# A nanobody against a molybdopterin synthase sulfur carrier subunit

The starting design is a nanobody that sits with its three CDR loops against the strands and adjoining loops of its target, the molybdopterin synthase sulfur carrier subunit from Cyanophyceae. Every structure and binding effect described here is a computed prediction, not a measurement.

Target: MPEPISITVKLFAIYQEAYGQPEVQWQFSEGATVGAVRDRALAEHPKLEAWRDRTRLGLNLQFVADDTPLKDGDEVVLIPPVSGG

Starting nanobody: QVKLQESGGGLVQPGGSLRLSCASSVPVSSLFGVGWYRQAPGKQRELVAGITSSGRTFYADSVKGRFTISRDDAKNTVFLQMNSLTTEDTAVYYCNALIITDYGHSEYWGQGTQVTVSS

Numbering is sequential along each chain, rather than by an antibody scheme. In CDR1, binder F32 rests on target K10, F12, L61 and V77. In CDR2, binder R56 forms a salt bridge with target E75, and binder F58 lies against target N60 and E75. From the framework, binder L47 touches target Q62.

CDR3 covers a largely hydrophobic patch, formed by target F12, L61, F63, V77 and I79, with binder L98, I100, H105 and E107. Binder D102 hydrogen-bonds to the backbone of target A13, and binder H105 to the target's own R56.

Mutations are always in the binder. Each variant is made from the best design so far and compared with it, and its mutations are kept only if it does better.

## The hydrophobic patch and its charged rim

Predicted binding improves after S54E/T101N/H105V. Binder S54 only grazes target K10, whereas glutamate forms a salt bridge with it, despite the nearby like charges of target E23 and E75. Valine at 105 gives up histidine's hydrogen bond to target R56 but stays on target F63 and I79, a good chemical match. Position 101 skims target F12 either way. Binder L98 loses target F63, and binder I100 loses target V77. The salt bridge and the valine are both plausible contributors, and all three mutations carry forward.

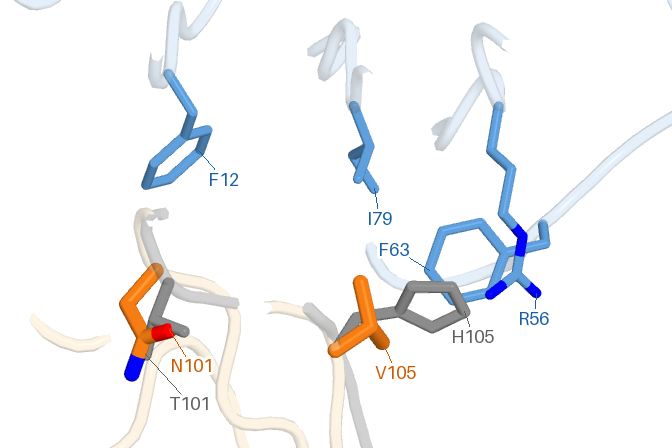
H105V and T101N beside target F12, R56, F63 and I79, with old side chains gray, new ones orange and target residues blue. Throughout, dashed lines are the polar contacts of just the one model drawn; the description keeps to bonds found in a majority of the models.

On this prediction, G50S/E54K/F58T would make binding much weaker. The variant has no reliable pose, so we must reason from the old contacts. Lysine at 54 would face target K10 with a like charge, threonine lacks the ring that binder F58 lays on target N60, L61 and E75, and serine adds bulk near target L61.

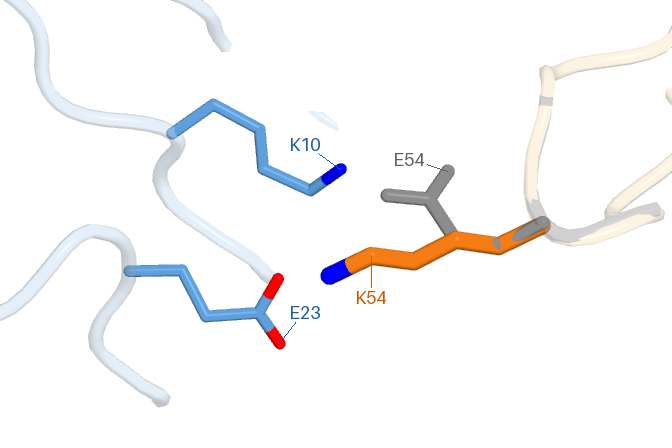
E54K, laid onto the earlier design's pose, with target K10 and E23.

Applied to the best design so far, T52V/N101S is predicted to disfavor binding. Valine settles against target L61, which threonine only brushes, but binder F58 and L98 both lose that leucine. Position 101 stays marginal, and a salt bridge appears between binder D61 and target K71. The new packing may come at the expense of more useful contacts.

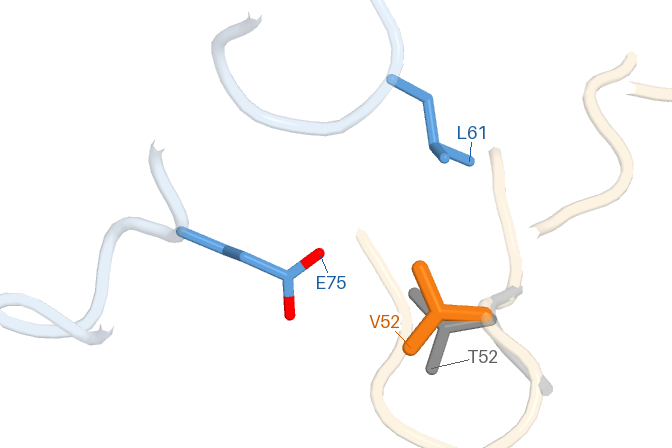
T52V with target L61 and E75.

F32Y/G104L appears, in the model, to improve binding. Tyrosine keeps the ring's contacts with target K10, F12, L61 and V77 and adds a hydrogen bond to target E75. Such a side chain suits a place where hydrophobic surface meets charge. Position 104 only skims target V82, before and after. Binder L98 and E107 regain target F63, and binder I100 regains target V77. Tyrosine offers the clearer explanation, though it is not tested alone, and both mutations are kept.

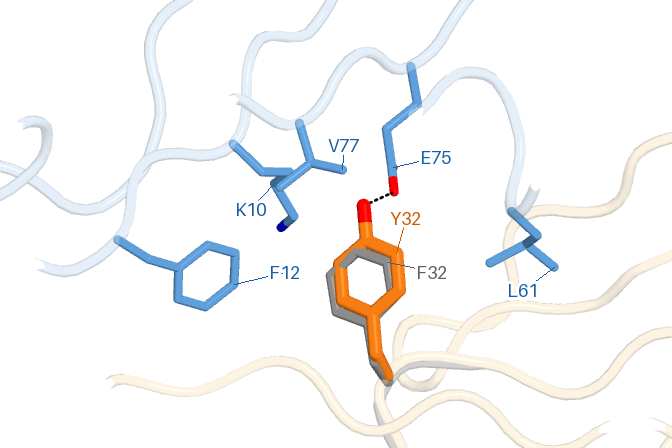
F32Y among target K10, F12, L61, E75 and V77.

Given T52R/L104I/V105Y, the binder is predicted to bind far worse. Arginine keeps the contact that binder T52 now makes with target L61 and forms a salt bridge with target E75. However, it sits near the positive target K10, and binder E54 loses its bridge to that lysine. Tyrosine at 105 keeps target F63 but trades target I79 and V82 for target R56, while position 104 remains peripheral. Binder Y37 gains a hydrogen bond to the backbone of target L61, and binder I100 loses target V77. The larger side chains seem to displace more than they add.

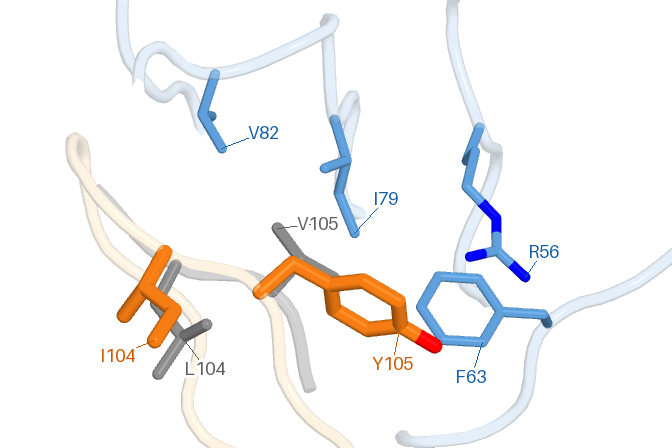
V105Y and L104I with target R56, F63, I79 and V82.

## The CDR2 and CDR3 loops

Computed binding improves after S53N/S106A. Neither position makes a lasting contact with the target, before or after, so the contacts do not explain the result. An effect on loop shape is possible. Both mutations carry forward.

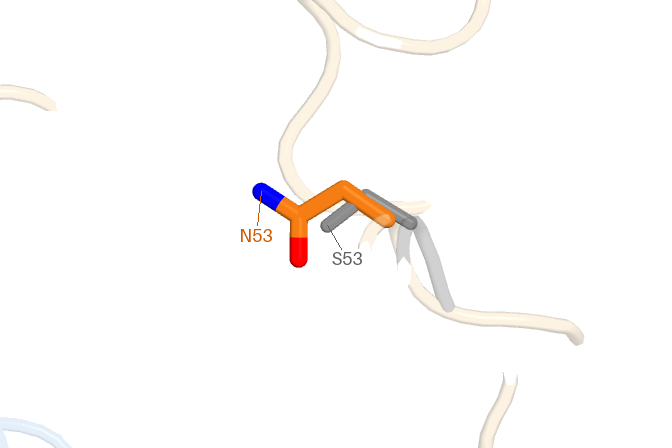
S53N, with no target residue close enough to be drawn.

By the same kind of prediction, G33Y/T52E/Y103Q would make binding far weaker. No dependable pose emerges. Tyrosine may not fit where binder G33 approaches target L61, and glutamate puts a charge where binder T52 rests on that leucine. Binder Y103 hydrogen-bonds to target G85 backbone to backbone, which glutamine could in principle also do.

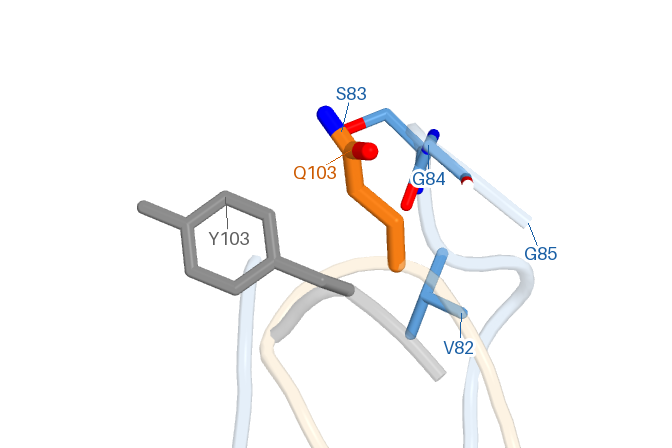
Y103Q, laid onto the earlier design's pose, with target V82, S83, G84 and G85.

E54L/Y103F/V105S is predicted to strongly disfavor binding. Leucine at 54 escapes the like charge of target E23 but cannot form the salt bridge to target K10. Phenylalanine at 103 loses the backbone bond to target G85 and merely brushes target V82 and S83. Small, polar serine at 105 gives up valine's packing against target F63, I79 and V82. Any of these losses could contribute.

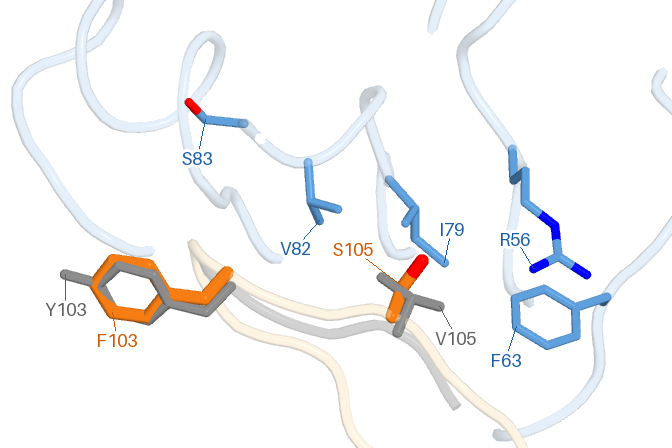
V105S and Y103F with target R56, F63, I79, V82 and S83.

## Around target L61 and E75

I51L/R56K/F58V appears to impair predicted binding. Lysine at binder position 56 keeps arginine's hydrogen bond to the backbone of target G73, but only rests against target E75, without the salt bridge. Keeping the charge evidently does not guarantee keeping the geometry. Valine at 58 retains target N60 but loses target L61 and E75, and binder Y32 loses target K10. Position 51 grazes target L61 either way.

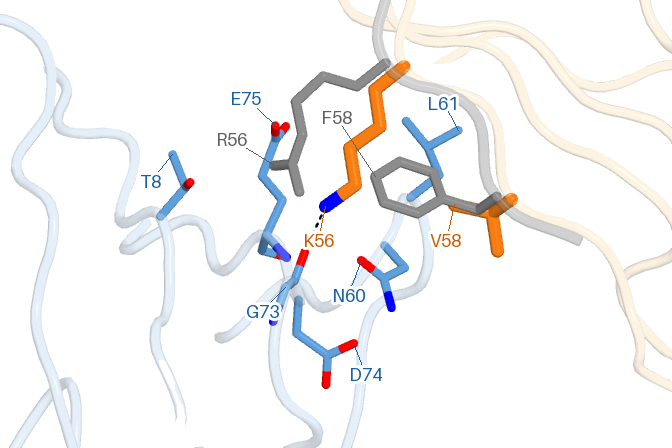
R56K and F58V with target N60, L61, G73, D74 and E75.

With R56M/L98E, the binder is expected to bind the target much worse. The model cannot place it with confidence. Methionine has no charge to pair with target E75 and cannot stand in for arginine's polar group at target G73. Glutamate replaces a leucine lying on target L61 and F63, where burying a charge would probably be costly.

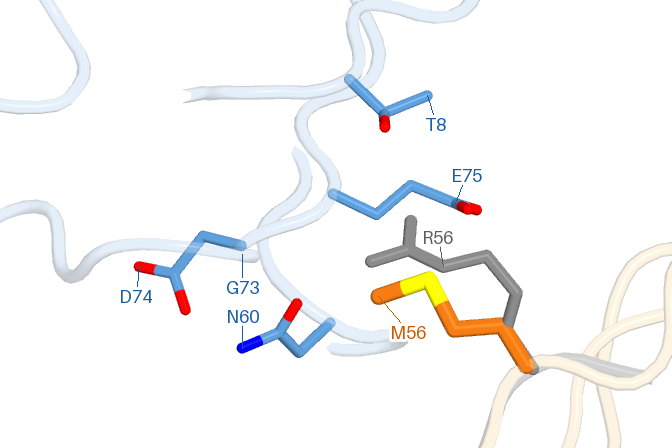
R56M, laid onto the earlier design's pose, with target N60, G73, D74 and E75.

Modelled binding deteriorates after V34F/E107Y. Tyrosine at 107 keeps glutamate's contact with target F63 and adds a hydrogen bond to the backbone of target L61. Position 34 still scarcely reaches that leucine, and binder T52 loses its packing there. The contacts explain little, though the bulkier residue at 34 may disturb the binder itself.

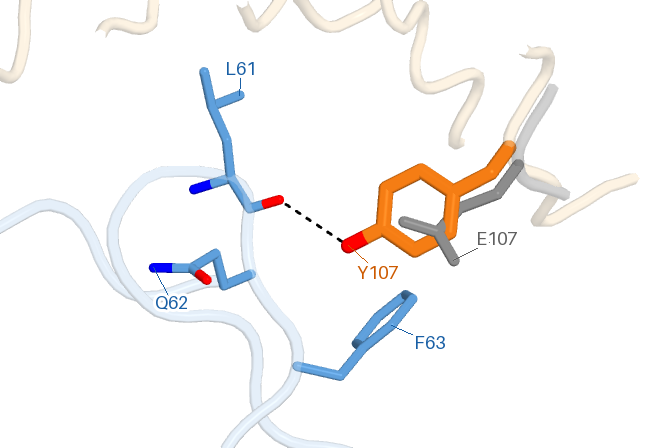
E107Y with target L61, Q62 and F63.

The prediction is that Y32R/L98Y/Y103G would make binding much weaker. There is no trustworthy pose to inspect. Arginine would remove the ring from target F12, L61 and V77 and bring a positive charge toward target K10. Tyrosine at 98 may crowd target L61 and F63, and glycine at 103 may loosen the backbone that meets target G85.

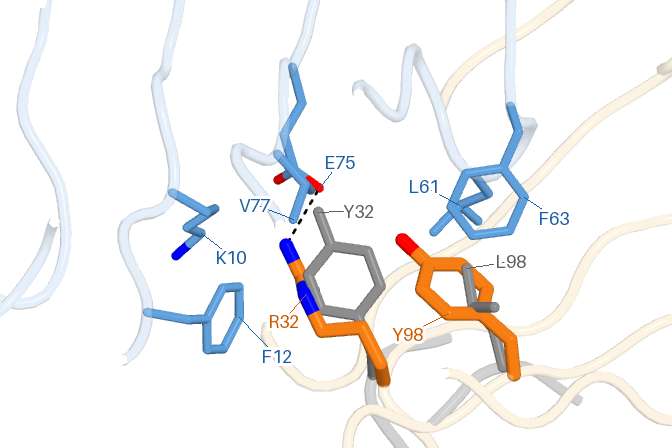
Y32R and L98Y with target K10, F12, L61, F63, E75 and V77.

Applied to the best design so far, G33H/Y103V heavily disfavors predicted binding. Again the placement is uncertain. Histidine, like tyrosine earlier, puts a ring where glycine sits near target L61, suggesting a shortage of room. Branched valine might also alter the backbone that bonds to target G85.

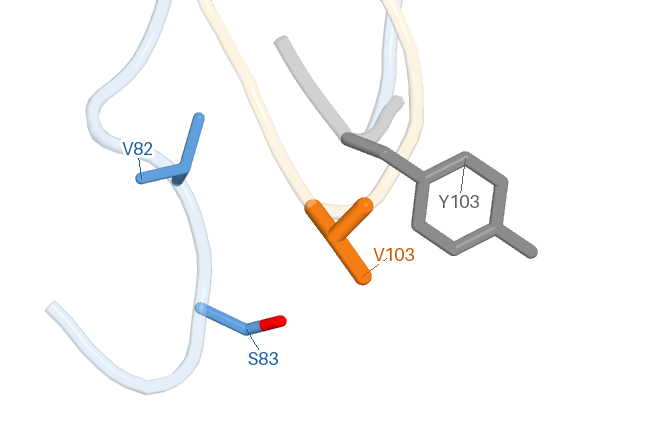
Y103V with target V82 and S83.

G50Y/I51V appears to severely impair binding in the model. Both original residues lie at the fringe of target L61, and the variant finds no convincing pose. Shortening isoleucine is a modest change, while replacing glycine with tyrosine is a drastic one. Together with the G50S variant, this hints that position 50 has little space, although neither variant isolates it.

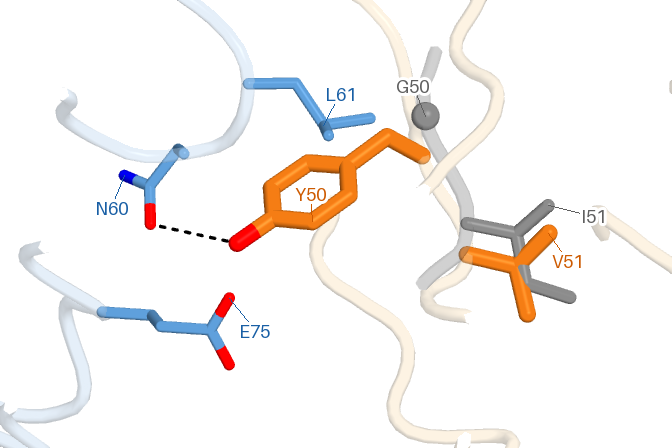
G50Y and I51V with target N60, L61 and E75.

## Binder position 58 and the CDR3 face

If the binder is given F58W/D102L/L104M, it is predicted to bind worse. Tryptophan, though larger than phenylalanine, keeps only target N60 and loses target L61 and E75. Leucine at 102 touches target A13 but cannot make aspartate's hydrogen bond to its backbone. Methionine at 104 just skims target V82 and S83, and binder V105 loses target V82. Extra hydrophobic bulk seems a poor substitute for fit.

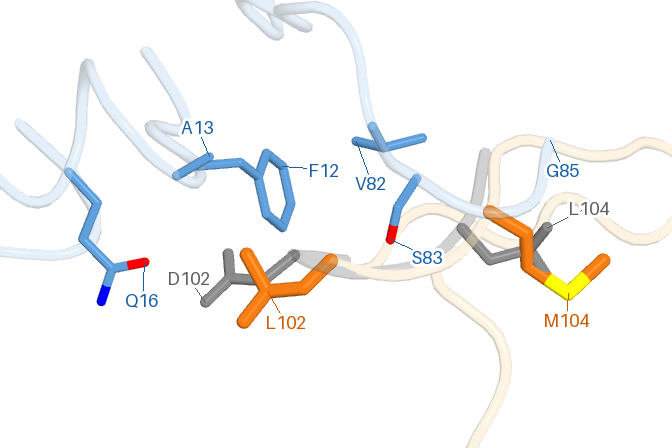
D102L and L104M with target F12, A13, Q16, V82, S83 and G85.

Predicted binding deteriorates sharply after F58Y/V105A. Tyrosine at 58 also keeps only target N60, so a hydroxyl that is accommodated at position 32 changes the packing here, or accompanies a shift that does. Alanine at 105 loses target F63 and only grazes target R56, I79 and V82. Like serine, it is probably too short to fill valine's place.

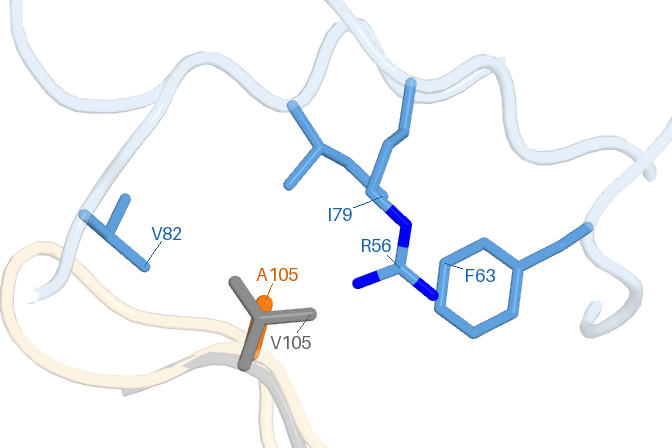
V105A with target R56, F63, I79 and V82.

On this prediction, F58D/I100P would make binding far weaker. No reliable pose is found. Aspartate replaces a ring with a negative charge near target E75. Proline removes the isoleucine that lies across target F12, V77 and I79, and it also constrains the CDR3 backbone.

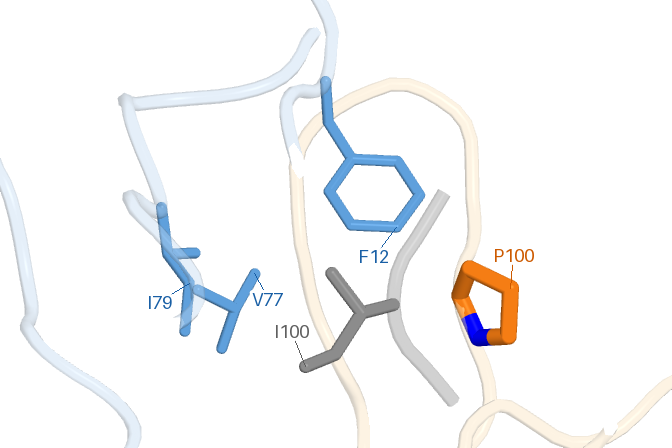
I100P, laid onto the earlier design's pose, with target F12, V77 and I79.

V34M/N101I is computed to strongly disfavor binding. Position 34 still only brushes target L61, while isoleucine at 101 loses asparagine's slight contact with target F12 and V82. The larger changes are indirect. Binder Y103 gains target A13 and P80, but binder Y32 loses target F12, binder V105 loses target V82, and binder D102 loses its hydrogen bond to target A13. These peripheral positions may help hold the loops in shape.

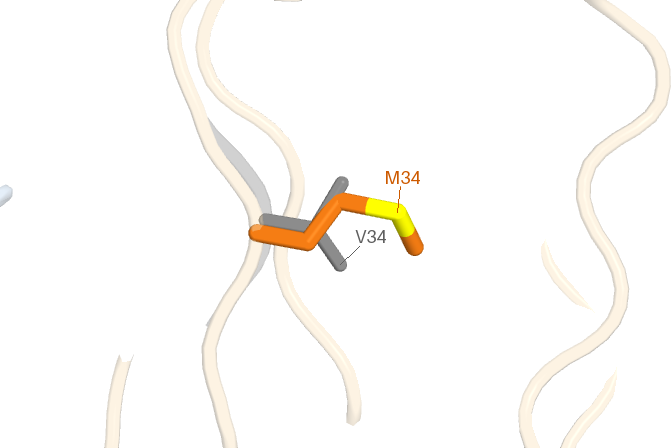
V34M, with no target residue close enough to be drawn.

G33E/I100P appears to greatly impair modelled binding. The pose is again unresolved. Glutamate brings bulk and charge toward target L61, and proline again removes isoleucine from the hydrophobic patch. Each position has also changed in other poor variants, so neither can be singled out.

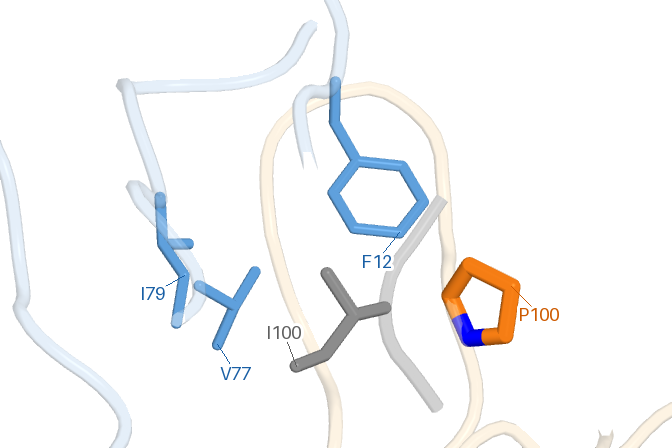
I100P on the earlier design's pose, beside target F12, V77 and I79.

## The whole interface

The best design overall carries F32Y/S53N/S54E/T101N/G104L/H105V/S106A. It is predicted to bind far better than the starting nanobody, with moderate confidence in the modelled interface.

Final nanobody: QVKLQESGGGLVQPGGSLRLSCASSVPVSSLYGVGWYRQAPGKQRELVAGITNEGRTFYADSVKGRFTISRDDAKNTVFLQMNSLTTEDTAVYYCNALIINDYLVAEYWGQGTQVTVSS

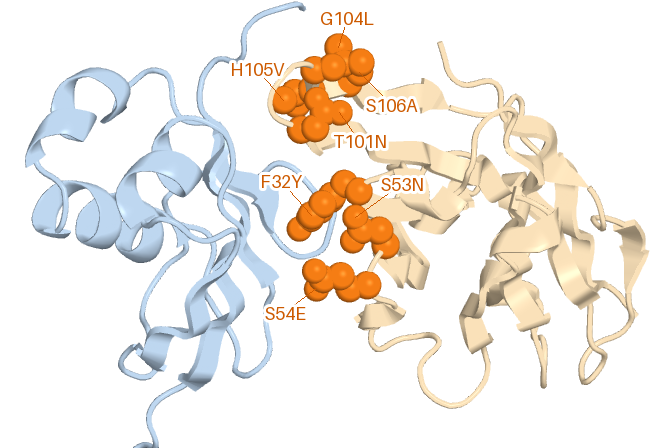
The final complex, with the target pale blue, the binder pale orange and side chains that differ from the start as orange spheres.

Because every variant combines mutations, preferences at single positions are inferences. The predictions favor a closely fitted hydrophobic cover for target F12, L61, F63, V77, I79 and V82, supplied by the aliphatic binder residues L98, I100 and V105. Binder Y32 joins that cover and hydrogen-bonds to target E75, while phenylalanine at 58 spans target N60, L61 and E75 as no modelled replacement does.

At the rim, the predictions favor matched polar partners: binder E54 for target K10, binder R56 for target E75 and the G73 backbone, and binder D102 for the backbone of target A13. They also favor keeping binder Y103, whose backbone meets target G85, and the small residues G33, V34, G50 and T52 of the binder near target L61.

They disfavor charge against the hydrophobic patch, positive side chains near target K10, proline at binder position 100, and either shrinking V105 or enlarging it to tyrosine. Above all, they favor additions that leave the existing contacts in place.